# Shaping an antibody Fv against a Mariprofundus response regulator

The target is a response regulator receiver domain-containing protein from Mariprofundus, possibly just one domain of it. The site is a largely helical surface rich in charged residues, together with nearby loops and the C-terminal tail.

Target sequence: MALFHHVEDSKPLCELFSEIMRLFGHEIISFSNGLKYLEYIEDEEAACPVAVFTDIDMPVMDGYEMIEKVIGRYPNRLIVVLSAHAERGNVNEIHVFQHVDKPFQASSLEKLAKVLIAKKLSLGASADLLNV

Starting Fv: VH: QVQLVQSGPEVKKPGTSMKISCKASGFTFSDYKIQWVRQARGQRLEWIGWIRTNNGDTNYAQKFQERVTITRDMSTSTAYMELSSLRSEDTAVYYCAASKLYTDDLDYWGQGTLVTVSS VL: DIQMTQSPSSLSASVGDRVTITCRASQSIAKYLNWYQQKPGRAPKLLIYAASKLQSGVPSRFSGSGSGTDFTLTISSLQPEDFATYYCQQGLRSRLTFGQGTKLEIK

Folding the sequences together gives this model.
């Protein structure tokens, strides 16, 4: 069992993603836009995830703007981008661990969750190192 | 101990350029941005731009985009800010400040450099 | 650009007073709000980052609060060394902006 964060403005996609990940025994905290997510992670009570799954094209704040701020506080945070087609060329792509094409398959998410858990374990104490 | 030491005050004529140095010590230079901020007498702090020391990426405020160049020298751990086509309203104290590469918290500040632009 | 407005622009207070300074952003900046102290002839010093987190070495009488657009710096019991100008600064968007400052003077 592991905790993941999910940033997605489409409520149906948010529910589908959460249902799939919970089916595999994982816990999900979901956010409807990048600004709400950034407000959450600056809270002292915020839980640290194995990884953050995010869309890029979102209202209020796009995913790359969000990613830059996340990495500013948690430089080792694992970021997974969920996109309709791979979009490249943003300077913040250097912070993205992996891209997953939409629509995504349940089996692909299960395999990726295992990879992410293993990667976080390999980072050890530095995985959640806060950039102060 | 962390220090940012800036070059000394300058008196310049309108239409000329000025270049301020900011020498860093006491931290790993490549882990930081060097940001530049100015303050005219009685005015608020005004952001000019930054450089990421590790790769040389820059970001400038639109107001200064056509007149400012920010550079760094990794071998001396020194950042530079050059402002061209000086005007009297460019008279201010210029500060360098250090923030982590992907934050905008200005953790450490230089002592400031007074630049006076007058005919 | 995100406009930062401080209130009041100046105030007078006595040693031992509780002092509150406010900062308003023209649009939400979540908790990406910093506070700086500046004494005459000196560089600003970071006091508070992320709206409420105390920078290392800053006395615990300083505190910050707020999220979104409305933020507050509080000094719980004013000391002689606290007479200075205070600036807020947003760090959410890449074009950093500062408030106009609040000058805190001895009464």
């Amino acid at each position: 069992m592991a905790l993941f964060h999910h940033v997605e403005d489409s409520k149906p996609l948010c529910e589908l993603f959460s249902e799939i990940m919970r089916l595999f025994g994982h816990e999900i905290i979901s956010f409807s836009n990048g600004l709400k997510y950034l407000e959450y992670i600056e809270d002292e009570e915020a839980a640290c995830p194995v990884a953050v799954f995010t869309d890029i094209d979102m209202p209020v704040m796009d995913g790359y703007e969000m990613i830059e701020k996340v990495i500013g506080r948690y430089p080792n945070r694992l970021i997974v981008v969920l996109s309709a087609h791979a979009e490249r060329g943003n300077v913040n792509e250097i912070h993205v661990f992996q891209h997953v094409d939409k629509p995504f398959q349940a089996s692909s998410l299960e395999k990726l969750a295992k990879v992410l858990i293993a990667k976080k374990l390999s980072l050890g104490a530095s995985a959640d190192l806060l950039n102060v | 101990q962390v220090q940012l030491v800036q070059s000394g005050p300058e008196v310049k004529k309108p239409g000329t350029s000025m270049k301020i140095s900011c020498k860093a010590s006491g931290f790993t230079f490549s882990d930081y941005k060097i940001q530049w901020v100015r303050q005219a007498r009685g005015q608020r702090l005004e952001w000019i731009g930054w450089i990421r020391t590790n790769n040389g990426d820059t970001n400038y405020a639109q107001k200064f985009q056509e007149r400012v160049t920010i550079t760094r020298d990794m071998s001396t751990s020194t950042a530079y800010m050059e402002l061209s086509s000086l005007r009297s309203e460019d008279t201010a104290v210029y500060y360098c400040a250090a923030s982590k590469l992907y934050t905008d918290d200005l953790d450490y500040w230089g002592q400031g450099t007074l630049v006076t632009v007058s005919s | 650009d995100i406009q930062m407005t401080q209130s009041p622009s100046s105030l007078s207070a006595s040693v031992g007073d509780r002092v509150t300074i406010t900062c308003r952003a023209s649009q939400s900046i979540a908790k990406y709000l910093n506070w700086y102290q500046q004494k005459p002839g000196r560089a600003p010093k970071l006091l508070i980052y992320a709206a409420s987190k105390l920078q290392s070495g800053v006395p615990s009488r300083f505190s910050g609060s707020g999220s979104g657009t409305d933020f507050t710096l509080t000094i719980s019991s004013l000391q002689p060394e606290d007479f200075a100008t205070y600036y807020c600064q947003q760090g959410l968007r890449s074009r950093l902006t500062f408030g106009q400052g609040t000058k805190l003077e001895i009464k």

All structures and binding outcomes here are predicted computationally and have not been measured.

Binder residues are marked HC (heavy chain) or LC (light chain), and unmarked residues are the target's. Numbering runs sequentially along each chain. Each mutant is made from, and compared with, the best design so far, called the template.

## LC A50Y

Q: LC A50 in CDR-L2 just grazes E42 and R73. What does tyrosine do here?

A: The calculation strongly disfavors it and finds no reliable pose. The ring probably needs more room than this spot offers.

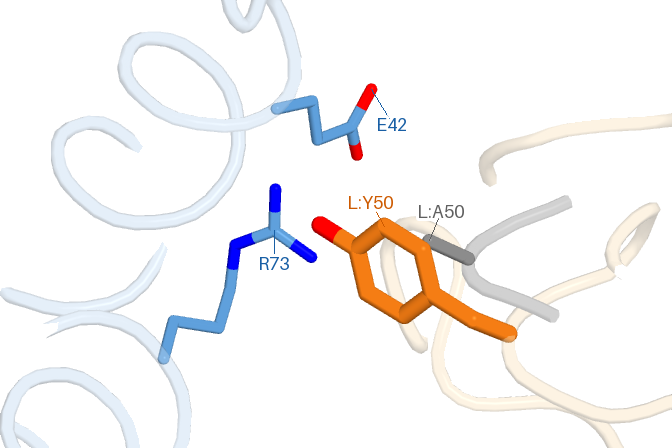
LC A50Y near E42 and R73, with the old side chain gray, the new one orange and target residues blue. Dashes in these pictures mark polar contacts in a single prediction; the text counts only contacts that most of the models share.

## LC Y32L

Q: LC Y32 in CDR-L1 lies against L38, E42 and K69 and hydrogen-bonds to E42. How does leucine compare?

A: This is a far poorer predicted binder, with no convincing placement. Leucine is hydrophobic, but the flat ring and hydroxyl it lacks may matter.

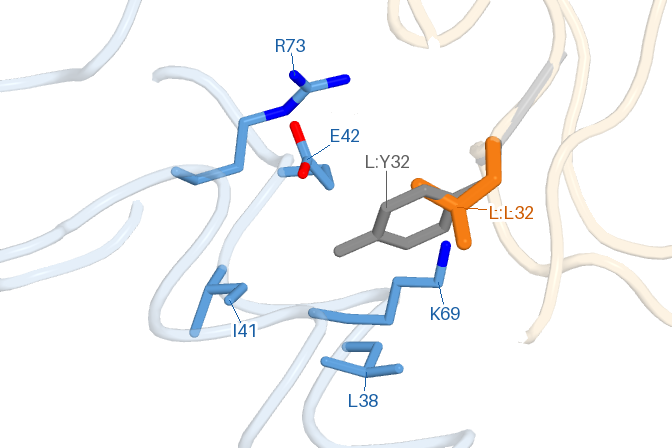
LC Y32L, overlaid on the template's pose, beside L38, E42 and K69.

## HC D105E + HC D107L

Q: In CDR-H3, HC D105 forms a salt bridge with R73, while HC D107 has no lasting target contact. What if they become glutamate and leucine?

A: The pair is favored and becomes the template. HC E105 keeps the bridge, HC L107 brushes V132, and LC Y49 now rests on R73 and V132, though HC K100 loses its hydrogen bond to the V132 backbone. Better packing around the target's tail may explain the gain, but neither change can be credited alone.

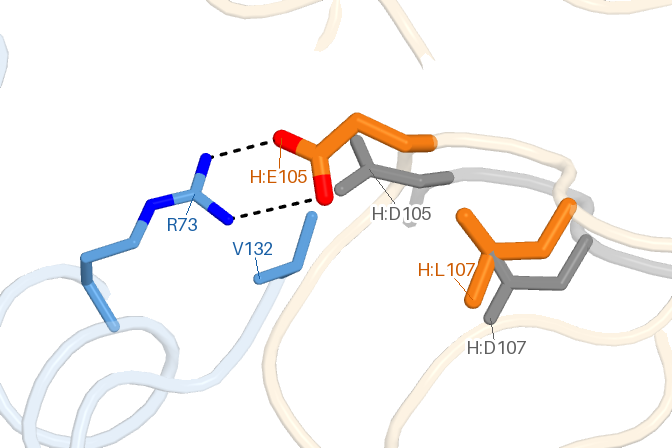
HC D105E + HC D107L with R73 and V132.

## LC R93S

Q: LC R93 in CDR-L3 makes a salt bridge with E65 and a hydrogen bond to the V60 backbone. What happens with serine?

A: The mutant is a poorer predicted binder. Serine makes no stable contact, presumably because it is short and uncharged.

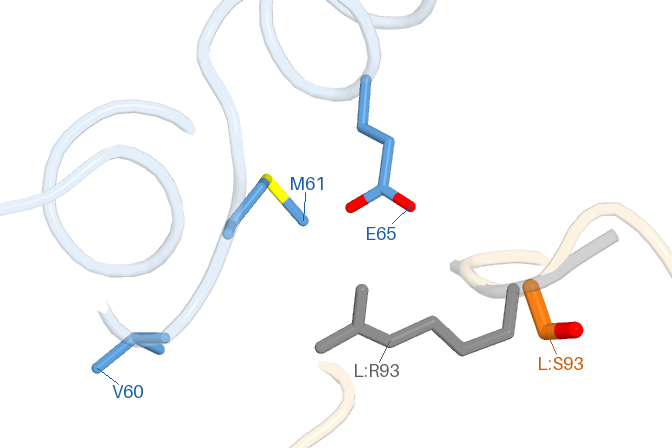
LC R93S near V60, M61 and E65.

## HC Y102R + HC D104E

Q: In CDR-H3, HC Y102 leans on E68 and H95, and HC D104 forms a salt bridge with K69. How do arginine and glutamate fare in their places?

A: They are disfavored. Yet HC R102 keeps the packing and adds a salt bridge to E68 and a hydrogen bond to H95, while HC E104 still pairs with K69. The contacts do not explain the decline.

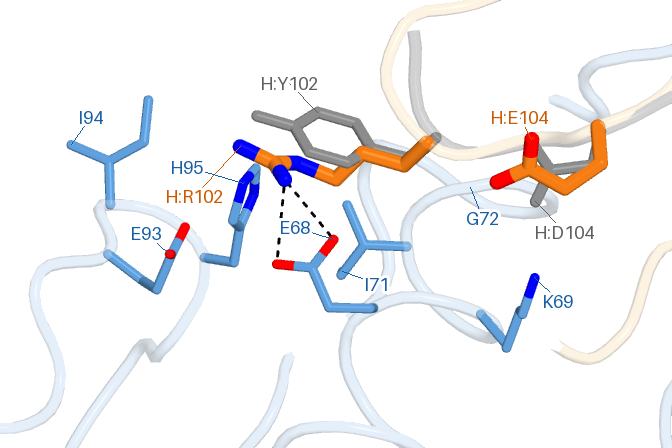
HC Y102R + HC D104E with E68, K69 and H95.

## LC Y32R

Q: LC Y32 touches L38, K69 and the acidic E42. What comes of placing arginine here?

A: It is heavily disfavored, and no dependable pose emerges. Arginine could pair with E42, but K69 may repel it. Taken with leucine, this suggests a need for tyrosine's particular shape and chemistry.

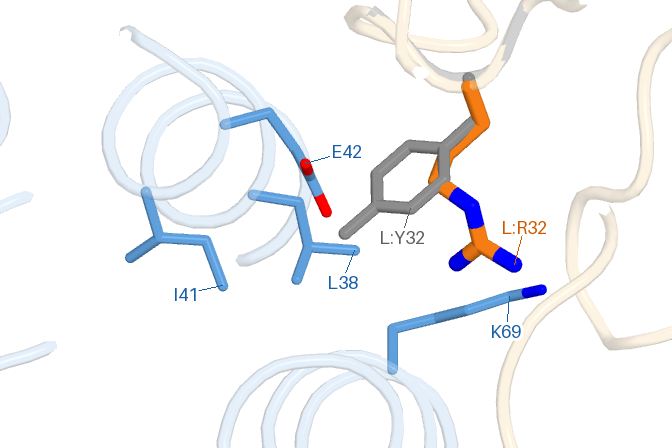
LC Y32R, overlaid on the template's pose, near L38, E42 and K69.

## HC R52Q

Q: HC R52 in CDR-H2 forms a salt bridge with E68. What does neutral glutamine do?

A: It gives a much poorer predicted binder whose placement is uncertain. The charge pair probably anchors this loop.

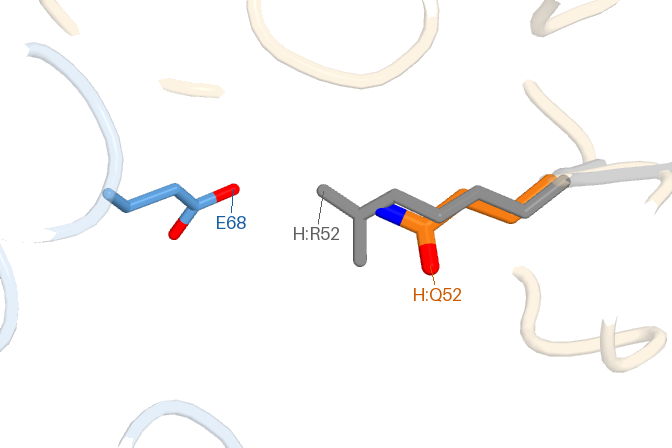
HC R52Q, overlaid on the template's pose, next to E68.

## LC S28D

Q: LC S28 in CDR-L1 only skims L35. How does aspartate fare?

A: The calculation favors it, and it joins the template. LC D28 and LC A30 both settle against L35. An acid is no natural partner for leucine, so the benefit may lie in how the loop sits.

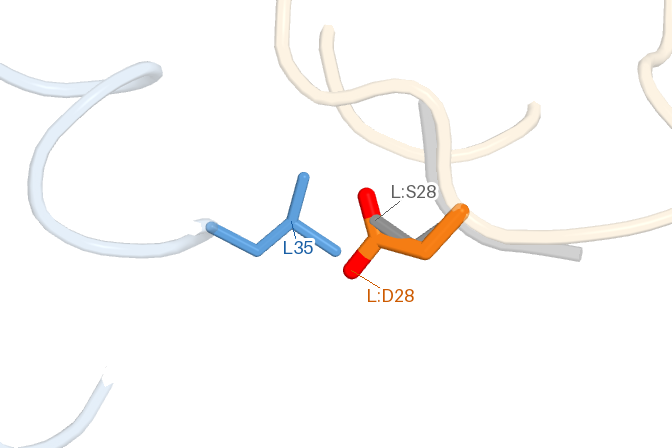
LC S28D beside L35.

## LC R93S with LC D28 in place

Q: In this template, LC R93 bridges to E65 without the bond to V60. What does serine do now?

A: It is strongly disfavored. Serine again has no stable partner, which points to the E65 salt bridge as arginine's main contribution.

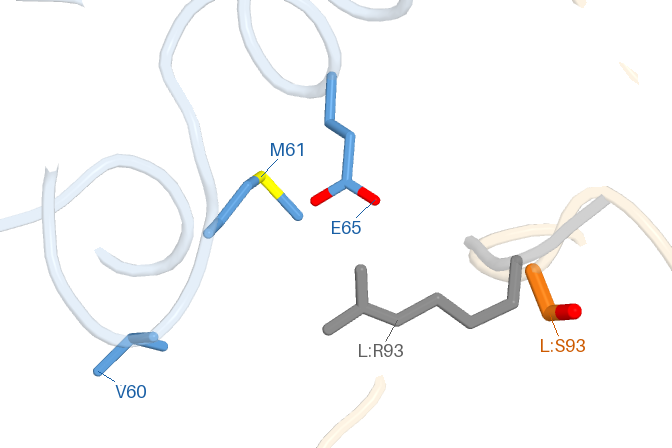
LC R93S with V60, M61 and E65.

## HC E105N + LC D28S

Q: HC E105 pairs with R73, and LC D28 rests on L35. What if the first becomes asparagine and the second returns to serine?

A: The result is a far poorer predicted binder. HC N105 lets go of R73, LC A30 leaves L35, and LC K31 loses its E39 contact and its salt bridge to D43. In exchange, LC S28 hydrogen-bonds to E39, and LC R93 regains the V60 bond and presses against E65. The lost bridges probably outweigh these gains, though each change's share is unclear.

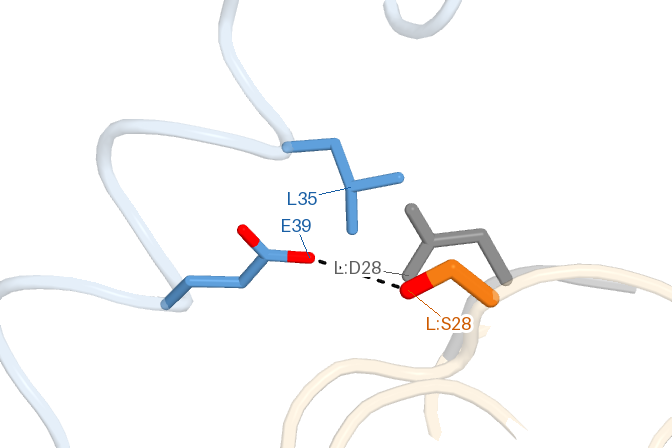
LC D28S near L35 and E39.

## HC D104Y

Q: HC D104 pairs its charge with K69. What follows from swapping in tyrosine?

A: The calculation disfavors it by a wide margin and cannot place the Fv reliably. Lost charge, added bulk or both may be responsible.

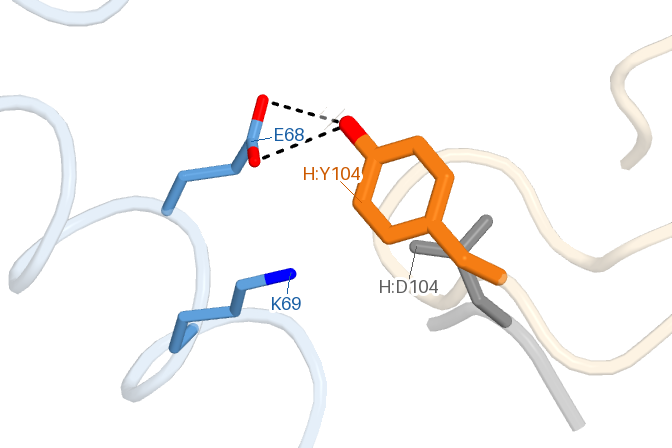
HC D104Y beside E68 and K69.

## LC Y49I

Q: The framework residue LC Y49 lies against R73 and V132. How does isoleucine compare?

A: The prediction is essentially unchanged, and the template keeps tyrosine. Isoleucine holds only V132, so the ring's contact with R73 seems dispensable.

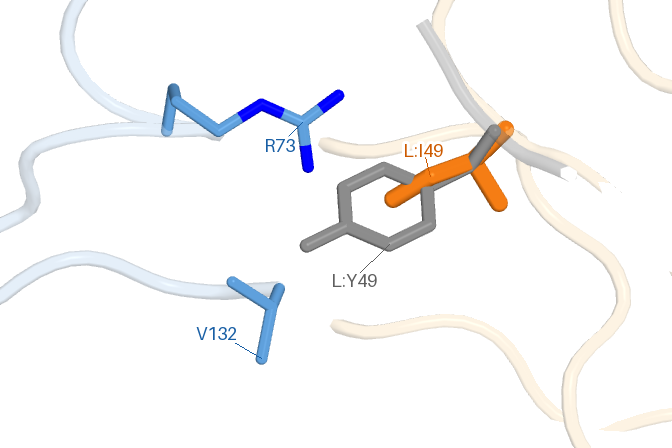
LC Y49I with R73 and V132.

## HC Y102F

Q: HC Y102 rests on E68 and H95. What happens when phenylalanine removes its hydroxyl?

A: This mutant is disfavored. The ring still meets both partners, so the hydroxyl seems to help in a way the contacts do not reveal.

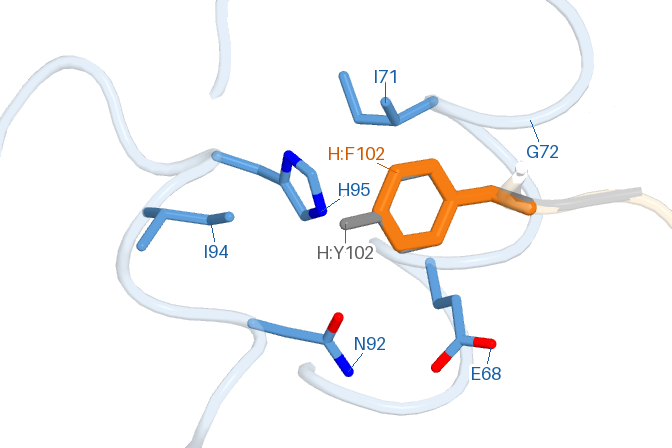
HC Y102F near E68 and H95.

## HC K100I + LC Y49S

Q: HC K100 in CDR-H3 lies against N131, and LC Y49 against R73 and V132. What do isoleucine and serine do in their places?

A: Together they make a much poorer predicted binder. HC I100 hardly reaches N131, and LC S49 loses touch with the target. LC K31 gives up E39 and D43, LC K53 loses its bond to the E42 backbone, and LC D28 nears the like-charged E39, although LC R93 gains contacts with V60 and E65. Releasing the tail may shift the whole interface, but neither change is tested alone.

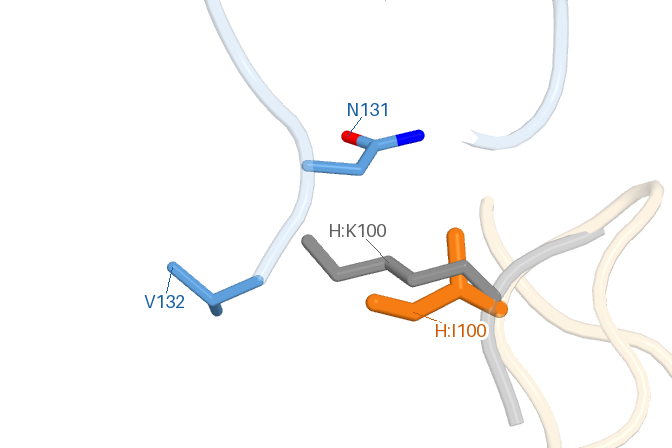
HC K100I beside N131 and V132.

## HC T103E

Q: HC T103 in CDR-H3 sits against G72, near the basic K69 and R73. How does glutamate fare?

A: It is sharply disfavored, with no trustworthy pose. Glycine lets the loop approach the helix closely, probably leaving little space for a long, charged side chain.

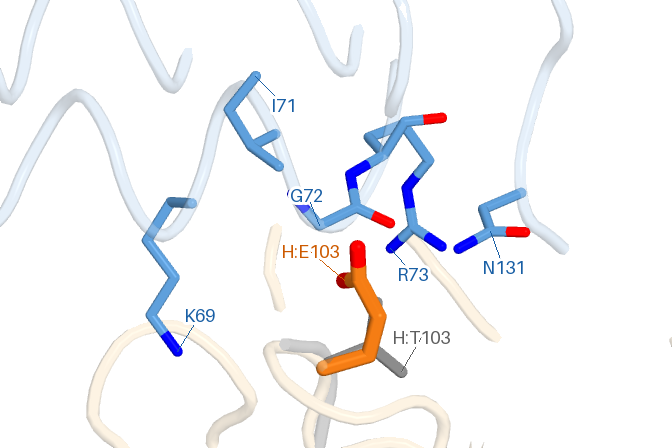
HC T103E, overlaid on the template's pose, near K69, G72 and R73.

## LC Y32R + LC Y49F

Q: LC Y32 contacts L38, E42 and K69, while LC Y49 meets R73 and V132. What if they become arginine and phenylalanine?

A: The calculation strongly disfavors the pair and yields no clear pose. LC Y32R alone does the same on an earlier template, so it is the likely cause, and phenylalanine's effect stays unknown.

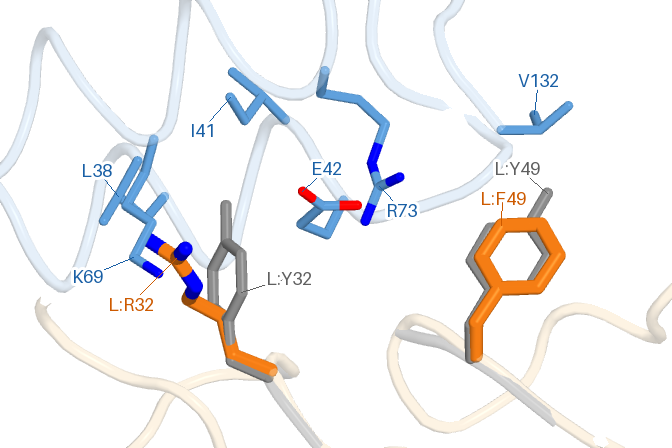
LC Y32R + LC Y49F, overlaid on the template's pose, with L38, E42, K69, R73 and V132.

## The resulting design

The best design carries HC D105E + HC D107L + LC S28D. It is a far better predicted binder than the starting Fv, and its interface is modelled with confidence.

Final Fv: VH: QVQLVQSGPEVKKPGTSMKISCKASGFTFSDYKIQWVRQARGQRLEWIGWIRTNNGDTNYAQKFQERVTITRDMSTSTAYMELSSLRSEDTAVYYCAASKLYTDELLYWGQGTLVTVSS VL: DIQMTQSPSSLSASVGDRVTITCRASQDIAKYLNWYQQKPGRAPKLLIYAASKLQSGVPSRFSGSGSGTDFTLTISSLQPEDFATYYCQQGLRSRLTFGQGTKLEIK

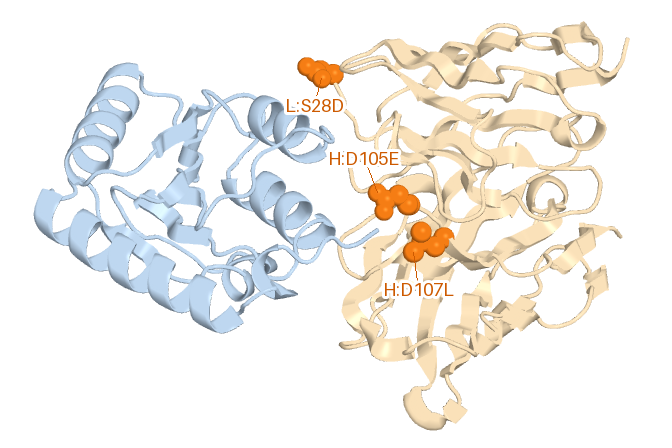
The whole complex, with the target pale blue, the binder pale orange and side chains that differ from the start as orange spheres.

## What this target wants

The predictions favor opposite charges along one target helix: LC R93 for E65, HC R52 for E68, HC D104 for K69 and HC E105 for R73. They also favor tyrosine at LC 32, among L38, E42 and K69, and at HC 102, against E68 and H95.

At the edges, they prefer aspartate to serine at LC 28, and HC E105 together with HC L107 to the starting aspartates. Contact with the tail appears useful, with HC K100 at N131 and either tyrosine or isoleucine at LC 49 against V132.

The calculations argue against neutralizing those four charges, replacing LC Y32 or HC Y102, or putting large side chains in place of the compact LC A50 and HC T103. Extra contacts alone do not ensure a better predicted binder.